User: A lone tryptophan sits among the helices and loops of a site on a bacterial nucleoside 2-deoxyribosyltransferase. How does a 63-residue minibinder engage that site?

Target sequence: MKIYLAGPIFQCEDHECINWREEVKNSLDKIEVIDPMVRDYRETTNKDFKKIVESDKTEVDASDILLAYCTKPSAGTSMEVLYAWENGKKVYVITENGETSPWLLYHSHKVFKSIDEAIKYLHELSENS

Starting binder: MKRKFSEETLEEFRDFFRADEDMIDYYYENGKITEEEYEARLAMLDAYAYSFFGDELLDFLAQ

Modelled complex:
């Protein structure tokens, strides 16, 4: 089981975009987790942005589940949600207290109210596979 | 040219796109990123829009 971590990368503080990804990876150490933050595009002025986005799409294609951290607006995250949804991937969304757009709610198979709730569900799912 | 995405989808992503632009502006205006980083982040946002929507979202934004 492979899980792609979708969430804010650019306009976020490190505790907003790094800490939740680390918590997921540390808590699900027996599940393959694909984290695009290992490339950390925030500090790059890379001129081949098309290649960067295509790499992200390739990683989503390789995953079984897209886990989206949607506590604040992010166009990139929402685009990856749409892509995963249209390509038959499971889309799980983490919101703050269930508050997100109707569009994101419609394009998700599960909604979690916290990172801890999502981790618990995914851990149980992995033990039953 | 025949549109692949519904108007509802394009409207939603216009809102997502504008919100990201506002946050990029905010980071630049408050000294959190350089002018070079500012331009790169706007270019990356366009690259995302083009990669996932082709010309449809960017054309929709221009209306």
């Amino acid at each position: 089981m492979k899980i792609y971590l979708a969430g804010p990368i650019f306009q976020c503080e490190d505790h907003e975009c790094i800490n939740w990804r680390e918590e997921v990876k540390n808590s699900l150490d027996k599940i393959e987790v694909i984290d695009p933050m290992v490339r950390d595009y925030r500090e790059t002025t890379n001129k081949d942005f098309k290649k960067i986005v295509e790499s992200d799409k390739t990683e989503v294609d390789a995953s079984d589940i897209l886990l989206a951290y949607c506590t604040k607006p992010s166009a990139g995250t929402s685009m990856e949600v749409l892509y995963a949804w249209e390509n038959g991937k499971k889309v799980y969304v983490i919101t703050e207290n269930g508050e997100t757009s109707p569009w994101l709610l419609y394009h998700s198979h599960k909604v979690f109210k916290s990172i801890d709730e999502a981790i618990k569900y995914l851990h149980e799912l992995s033990e039953n596979s | 040219m025949k549109r692949k995405f519904s108007e509802e989808t394009l409207e939603e992503f216009r809102d997502f796109f504008r919100a990201d632009e506002d946050m990029i502006d905010y980071y630049y205006e408050n000294g959190k990123i350089t002018e070079e980083e500012y331009e790169a982040r706007l270019a990356m946002l366009d690259a995302y829009a083009y990669s996932f929507f082709g010309d449809e979202l960017l054309d929709f934004l221009a209306q």

Advisor: Its first helix lies against that tryptophan, the target's Trp103, and runs past Ala75 toward Gln11. Its second helix covers the target's Phe10, Phe49 and Val53, and both meet at Met79 and Leu82. Every structure and binding outcome here is computed, not measured. Each design is made from, and compared with, the best so far, called the incumbent.

User: What does p.Phe13Leu/p.Tyr27Asp do to the binder?

Advisor: It ranks lower. In the first helix, Phe13 rests against the target's Ser78, Met79, Leu82 and Trp103, whereas the smaller leucine keeps only Leu82 and Trp103. Tyr27 hydrogen bonds to the target backbone at Gln11 and Cys12, but the short aspartate only grazes Gln11. Either loss could be responsible.

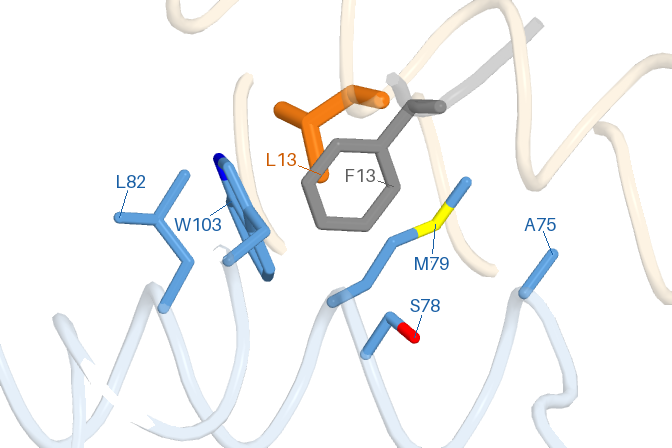
The p.Phe13Leu substitution near target Met79, Leu82 and Trp103, with the old side chain gray, the new one orange and target residues blue. Only one of the repeated predictions is pictured each time, with dashes for its possible hydrogen bonds; a bond that most other predictions lack is treated as absent in the text.

User: And p.Phe13Leu/p.Tyr27Trp?

Advisor: Predicted binding is much weaker. Leu13 retains the target's Ser78 this time but again misses Met79. Trp27 lies against target Gln11, yet lacks tyrosine's hydroxyl and loses the backbone hydrogen bonds. The two effects cannot be separated.

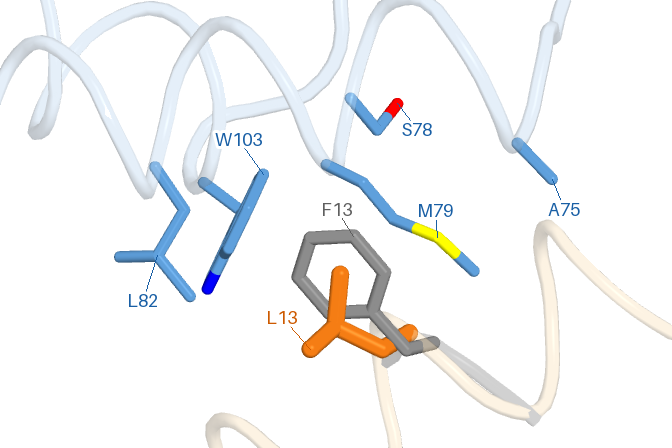
The p.Phe13Leu substitution beside target Ser78, Met79, Leu82 and Trp103.

User: How does p.Phe13Ile/p.Ala49Met fare?

Advisor: It comes out far behind in the prediction. Ile13 reaches only the target's Met79, giving up Ser78, Leu82 and Trp103. In the second helix, Ala49 brushes that methionine, while Met49 finds no lasting partner. Aliphatic side chains seem to cover this patch less well than Phe13, though each comes with another substitution.

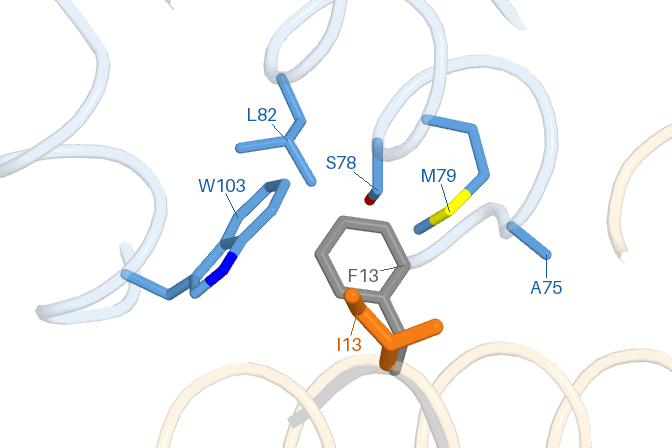
The p.Phe13Ile substitution with target Ala75, Ser78, Met79, Leu82 and Trp103.

User: What about p.Phe5Arg/p.Ala19Tyr?

Advisor: This design ranks far lower, and the prediction cannot place it reliably. Phe5, in a binder loop, originally leans on target Leu82, while Ala19 has no stable contact. A charged arginine may suit that leucine poorly, but the bulky tyrosine could also be responsible.

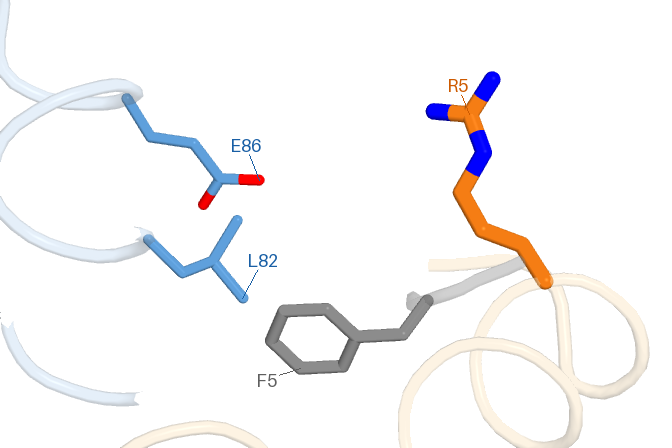
The p.Phe5Arg substitution, overlaid on the earlier design's pose, near target Leu82 and Glu86.

User: What happens with p.Glu12Ile?

Advisor: Predicted affinity increases, and this design becomes the incumbent. Both side chains lie against the target's Trp103 from the first helix, but a hydrocarbon probably suits the indole ring better than a charged carboxylate. Elsewhere, binder Phe16 gains target Ser101 and binder Asp20 gains a hydrogen bond to target Gln11, although binder Arg41 loses its own.

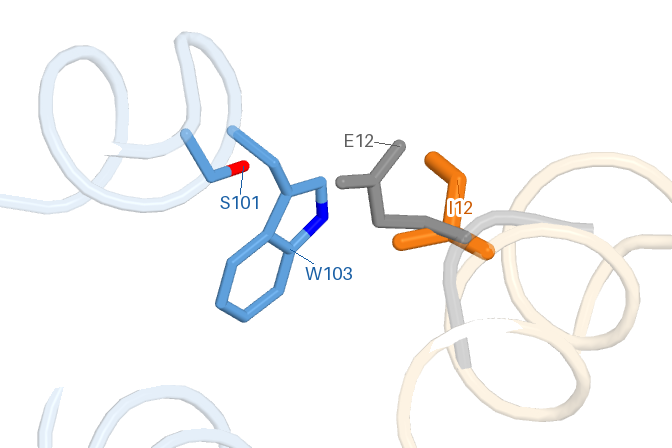
The p.Glu12Ile substitution beside target Ser101 and Trp103.

User: With Ile12 in place, what does p.Ala47Met/p.Phe52Leu do?

Advisor: The modelled interaction gets much weaker. Both positions are in the second helix. Met47 extends alanine's contact with target Phe49 to Lys50 and Val53. Phe52 nestles among the target's Val53, Lys57, Met79, Glu80 and Tyr83, and leucine lets go of Val53. Crowding at 47 or poorer filling at 52 might explain the drop.

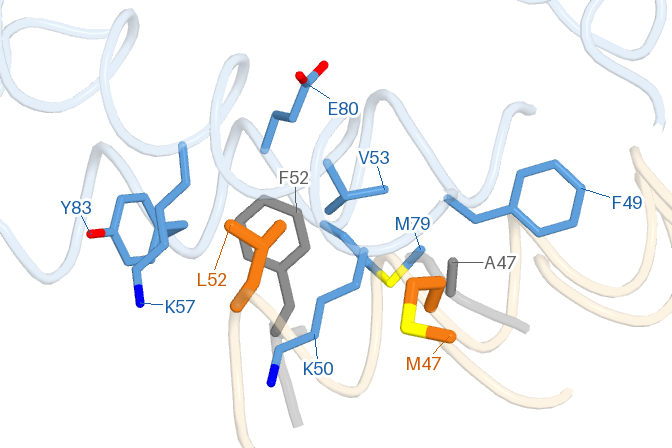
The p.Ala47Met/p.Phe52Leu substitutions among target Phe49, Val53, Lys57, Met79 and Tyr83.

User: And p.Glu36Asn/p.Glu37Asn?

Advisor: It ranks about level, so the incumbent stays. These second-helix glutamates only skim the target, Glu36 at Thr44 and Thr45, Glu37 at Arg42. Asn36 has no persistent contact, while Asn37 hydrogen bonds to the backbone of target Arg42. This rim appears tolerant of losing the charges.

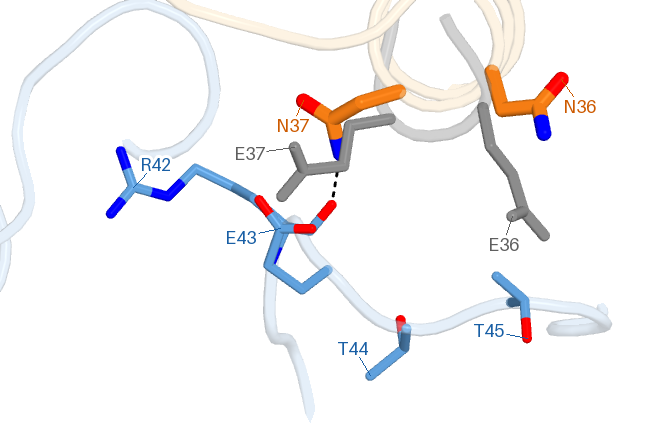
The p.Glu36Asn/p.Glu37Asn substitutions near target Arg42, Glu43, Thr44 and Thr45.

User: Where does p.Phe16Thr/p.Phe52His land?

Advisor: Far behind in the prediction, with no trustworthy binding arrangement. In the incumbent, Phe16 spans the target's Ala75, Ser78, Ser101 and Trp103, and Phe52 fills the pocket between target Val53 and Tyr83. Smaller, more polar replacements plausibly undermine the nonpolar contact of both helices at once.

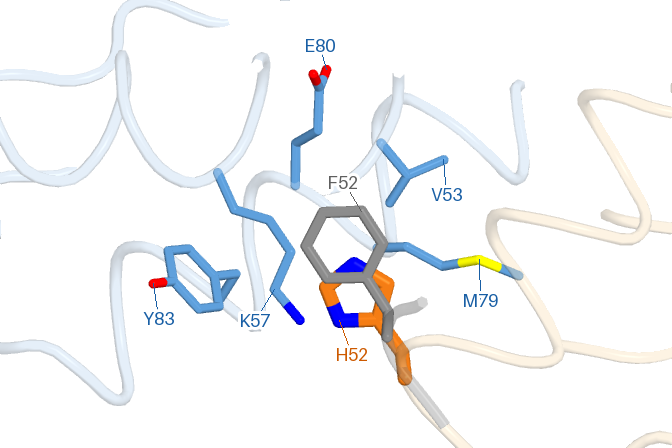
The p.Phe52His substitution with target Val53, Lys57, Met79, Glu80 and Tyr83.

User: What about p.Phe52Met alone?

Advisor: Predicted binding is weaker. Methionine keeps the target's Lys57, Met79 and Tyr83 but loses Val53 and Glu80. A new salt bridge between binder Arg3 and target Glu86 does not make up the difference. The pocket seems to prefer a broad nonpolar ring, consistent with the leucine and histidine designs.

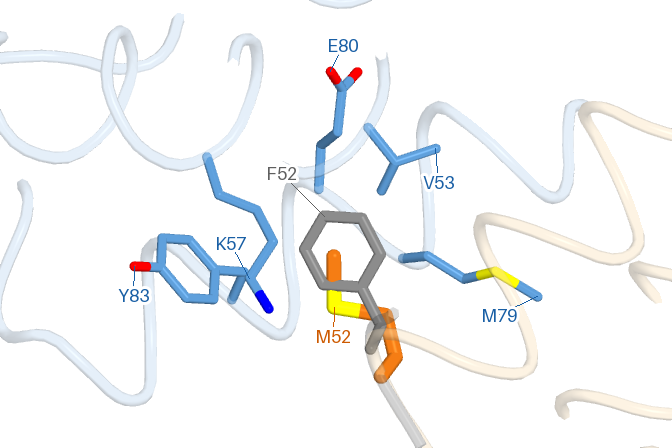
The p.Phe52Met substitution among target Val53, Lys57, Met79, Glu80 and Tyr83.

User: How does p.Phe53Ser compare?

Advisor: Predicted affinity decreases sharply. Phe53, in the second helix, covers the target's Met79 and Leu82, whereas serine makes no sustained contact. The small polar side chain probably leaves that greasy surface poorly covered.

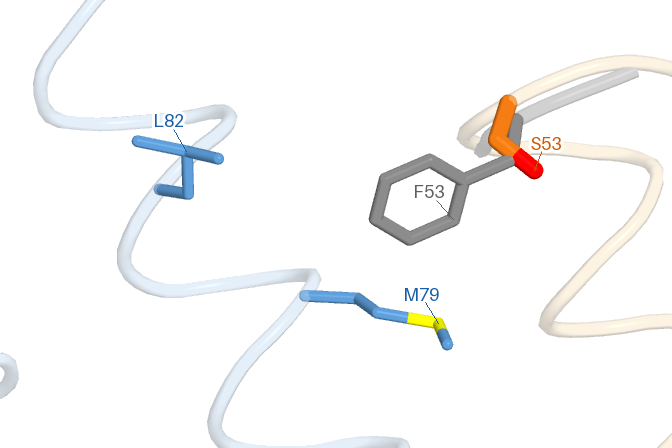
The p.Phe53Ser substitution beside target Met79 and Leu82.

User: And p.Phe53Trp?

Advisor: It ranks far lower. Tryptophan keeps the target's Met79 and Leu82 and adds Tyr83. However, binder Phe16 loses target Ser101 and Trp103, and binder Asp20 loses its close fit against Ala75, even as binder Thr9 gains Trp103. The larger ring may displace the first helix, so this position appears to need the right size as well as hydrophobicity.

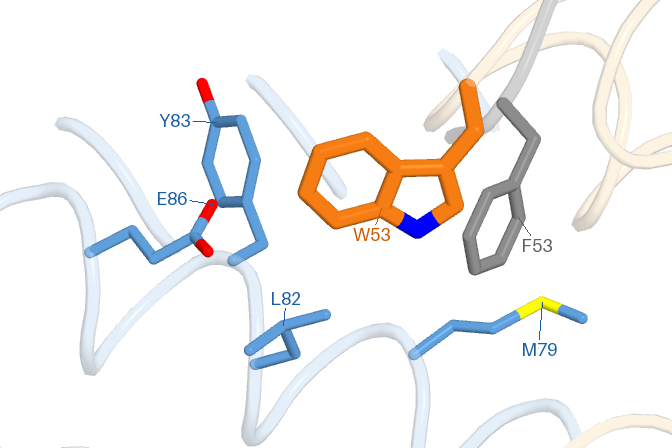
The p.Phe53Trp substitution with target Met79, Leu82, Tyr83 and Glu86.

User: What does p.Ala43Ile change?

Advisor: Predicted binding is essentially unchanged, and the substitution is not kept. Alanine and isoleucine both touch target Phe49 from the second helix. There seems to be room for the extra bulk, but little to gain.

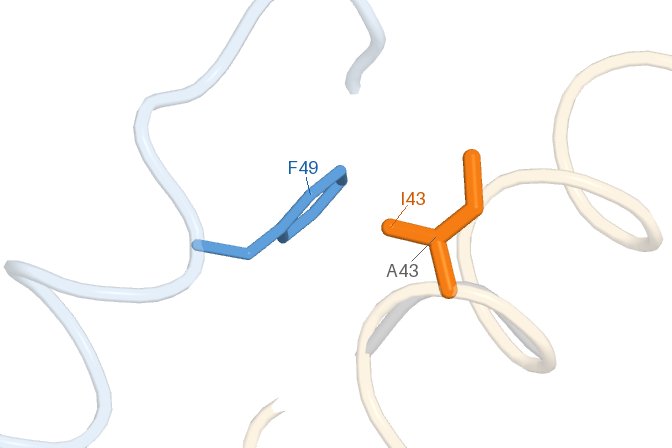
The p.Ala43Ile substitution beside target Phe49.

User: What about p.Asp20Ala/p.Arg41Asp?

Advisor: The design falls far behind in the prediction, and its placement is uncertain. In the incumbent, Asp20 hydrogen bonds to the target's Gln11 and Ala75 backbone, and Arg41 to its Phe10 backbone. Alanine's side chain cannot hydrogen bond, and aspartate lacks arginine's reach and donor groups. Removing a positive charge near target Arg42 apparently does not compensate.

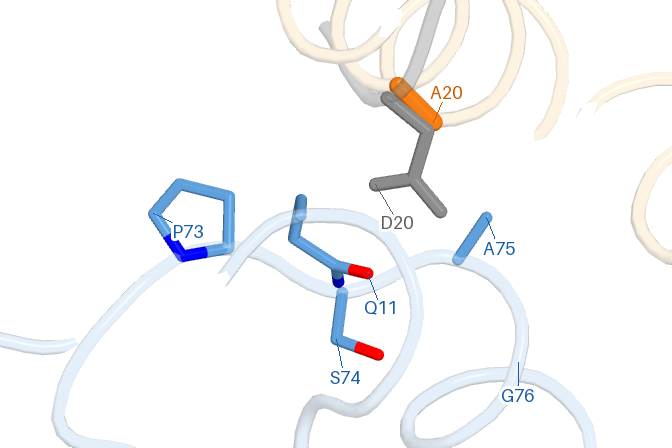
The p.Asp20Ala substitution, overlaid on the earlier design's pose, near target Gln11, Ser74 and Ala75.

User: How does p.Met44Leu/p.Tyr48His fare?

Advisor: The modelled interaction gets stronger, making this the incumbent. In the second helix, Leu44 keeps methionine's contacts with the target's Phe10, Tyr41 and Phe49 but drops Ile52 and Val53. His48 keeps target Val53 and Gly76, losing tyrosine's contact with Phe10 and hydrogen bond to Asp56. These losses do not explain the gain. Compact side chains may seat more easily, but neither substitution can be credited alone.

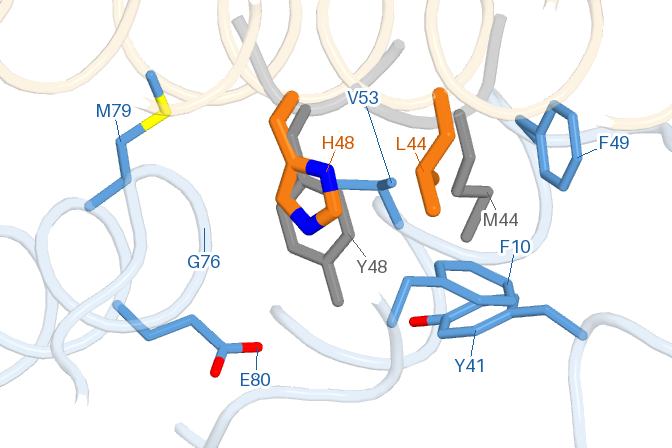
The p.Met44Leu/p.Tyr48His substitutions among target Phe10, Tyr41, Phe49, Val53 and Gly76.

User: On that background, what does p.Ile24Leu/p.Ala47Val do?

Advisor: It ranks far lower, and no dependable complex emerges. In the incumbent, Ile24 only grazes target Gln11, while Ala47 sits against target Phe49. Both valine and methionine at 47 appear in designs that drop sharply, suggesting limited room, though neither is tested alone.

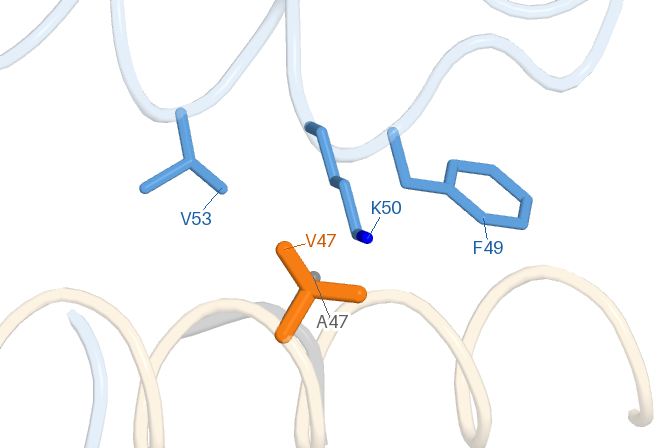
The p.Ala47Val substitution near target Phe49, Lys50 and Val53.

User: And p.Asp20Glu?

Advisor: Predicted affinity decreases substantially. Glutamate preserves the charge and the hydrogen bond to the target's Ala75 backbone, but loses contact with Ser74. Binder His48 also parts from target Gly76. The extra methylene may hold the binder away, suggesting that this spot needs a short hydrogen bond acceptor.

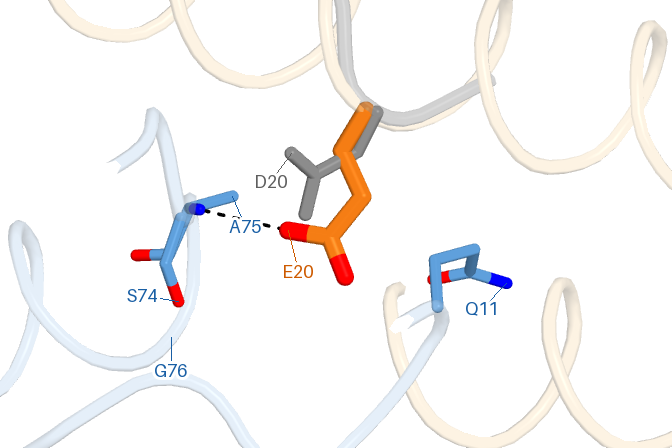
The p.Asp20Glu substitution with target Gln11, Ser74, Ala75 and Gly76.

User: What happens with p.Phe16Ile?

Advisor: Predicted binding is weaker. Isoleucine keeps the target's Ala75 and picks up Ser74, but loses Ser78, Ser101 and Trp103. Phenylalanine's reach to the tryptophan probably matters, which also fits the earlier threonine design.

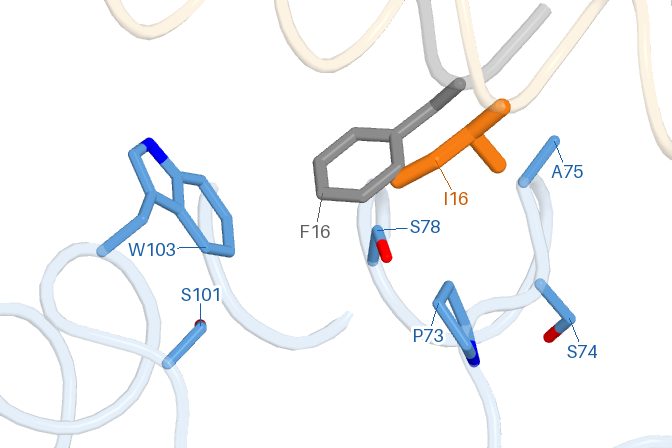
The p.Phe16Ile substitution near target Ser74, Ala75, Ser78, Ser101 and Trp103.

User: What about p.Asp15Glu?

Advisor: It comes out far behind in the prediction. Neither side chain makes a lasting target contact from this first-helix position, and binder Phe17 actually gains target Ala75 and Met79. The contacts leave the drop unexplained.

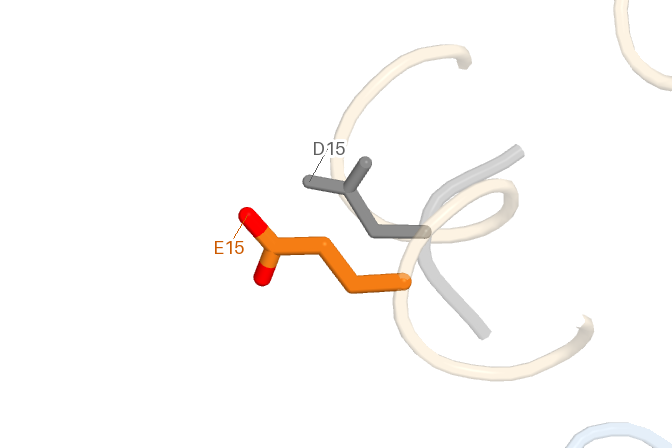
The p.Asp15Glu substitution, with no target residue close enough to be drawn.

User: Which design is best overall?

Advisor: The one carrying p.Glu12Ile/p.Met44Leu/p.Tyr48His. It ranks far higher than the start, and its interface is predicted with confidence.

Final binder: MKRKFSEETLEIFRDFFRADEDMIDYYYENGKITEEEYEARLALLDAHAYSFFGDELLDFLAQ

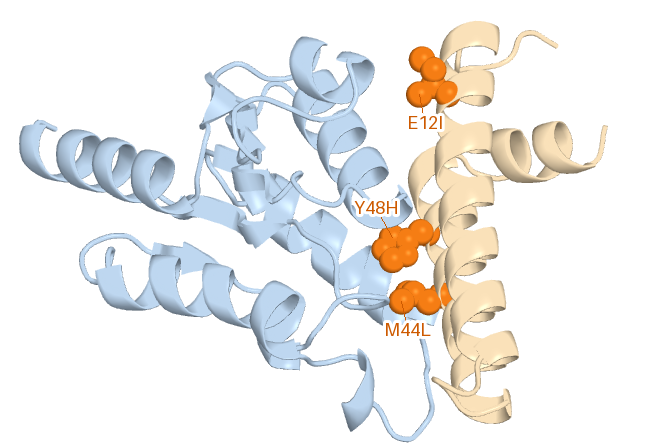
The final complex, with the target pale blue, the binder pale orange and side chains that differ from the start as orange spheres.

User: What does this target want from a binder?

Advisor: The predictions favor a hydrophobic core of well-fitted rings. On the binder, that means Ile12 and Phe16 against target Trp103, Phe53 over target Met79 and Leu82, and Phe52 between target Val53 and Tyr83. Phe13 probably belongs in that core too, though the evidence comes from paired substitutions.

Around it, they favor a short Asp20 bonded to the target's Ala75 backbone, and the compact pair Leu44 and His48 facing target Phe10, Phe49 and Val53. Binder Ser51 hydrogen bonds to target Glu54 and Lys57, but its importance is untested. Binder positions 36, 37 and 43 tolerate the changes tried.

The predictions disfavor shrinking the core phenylalanines, enlarging Phe53, and lengthening Asp20 or even the noncontacting Asp15. More tentatively, they favor keeping binder Phe5, Tyr27, Arg41 and a small Ala47. Shape appears to matter more than simply adding contacts.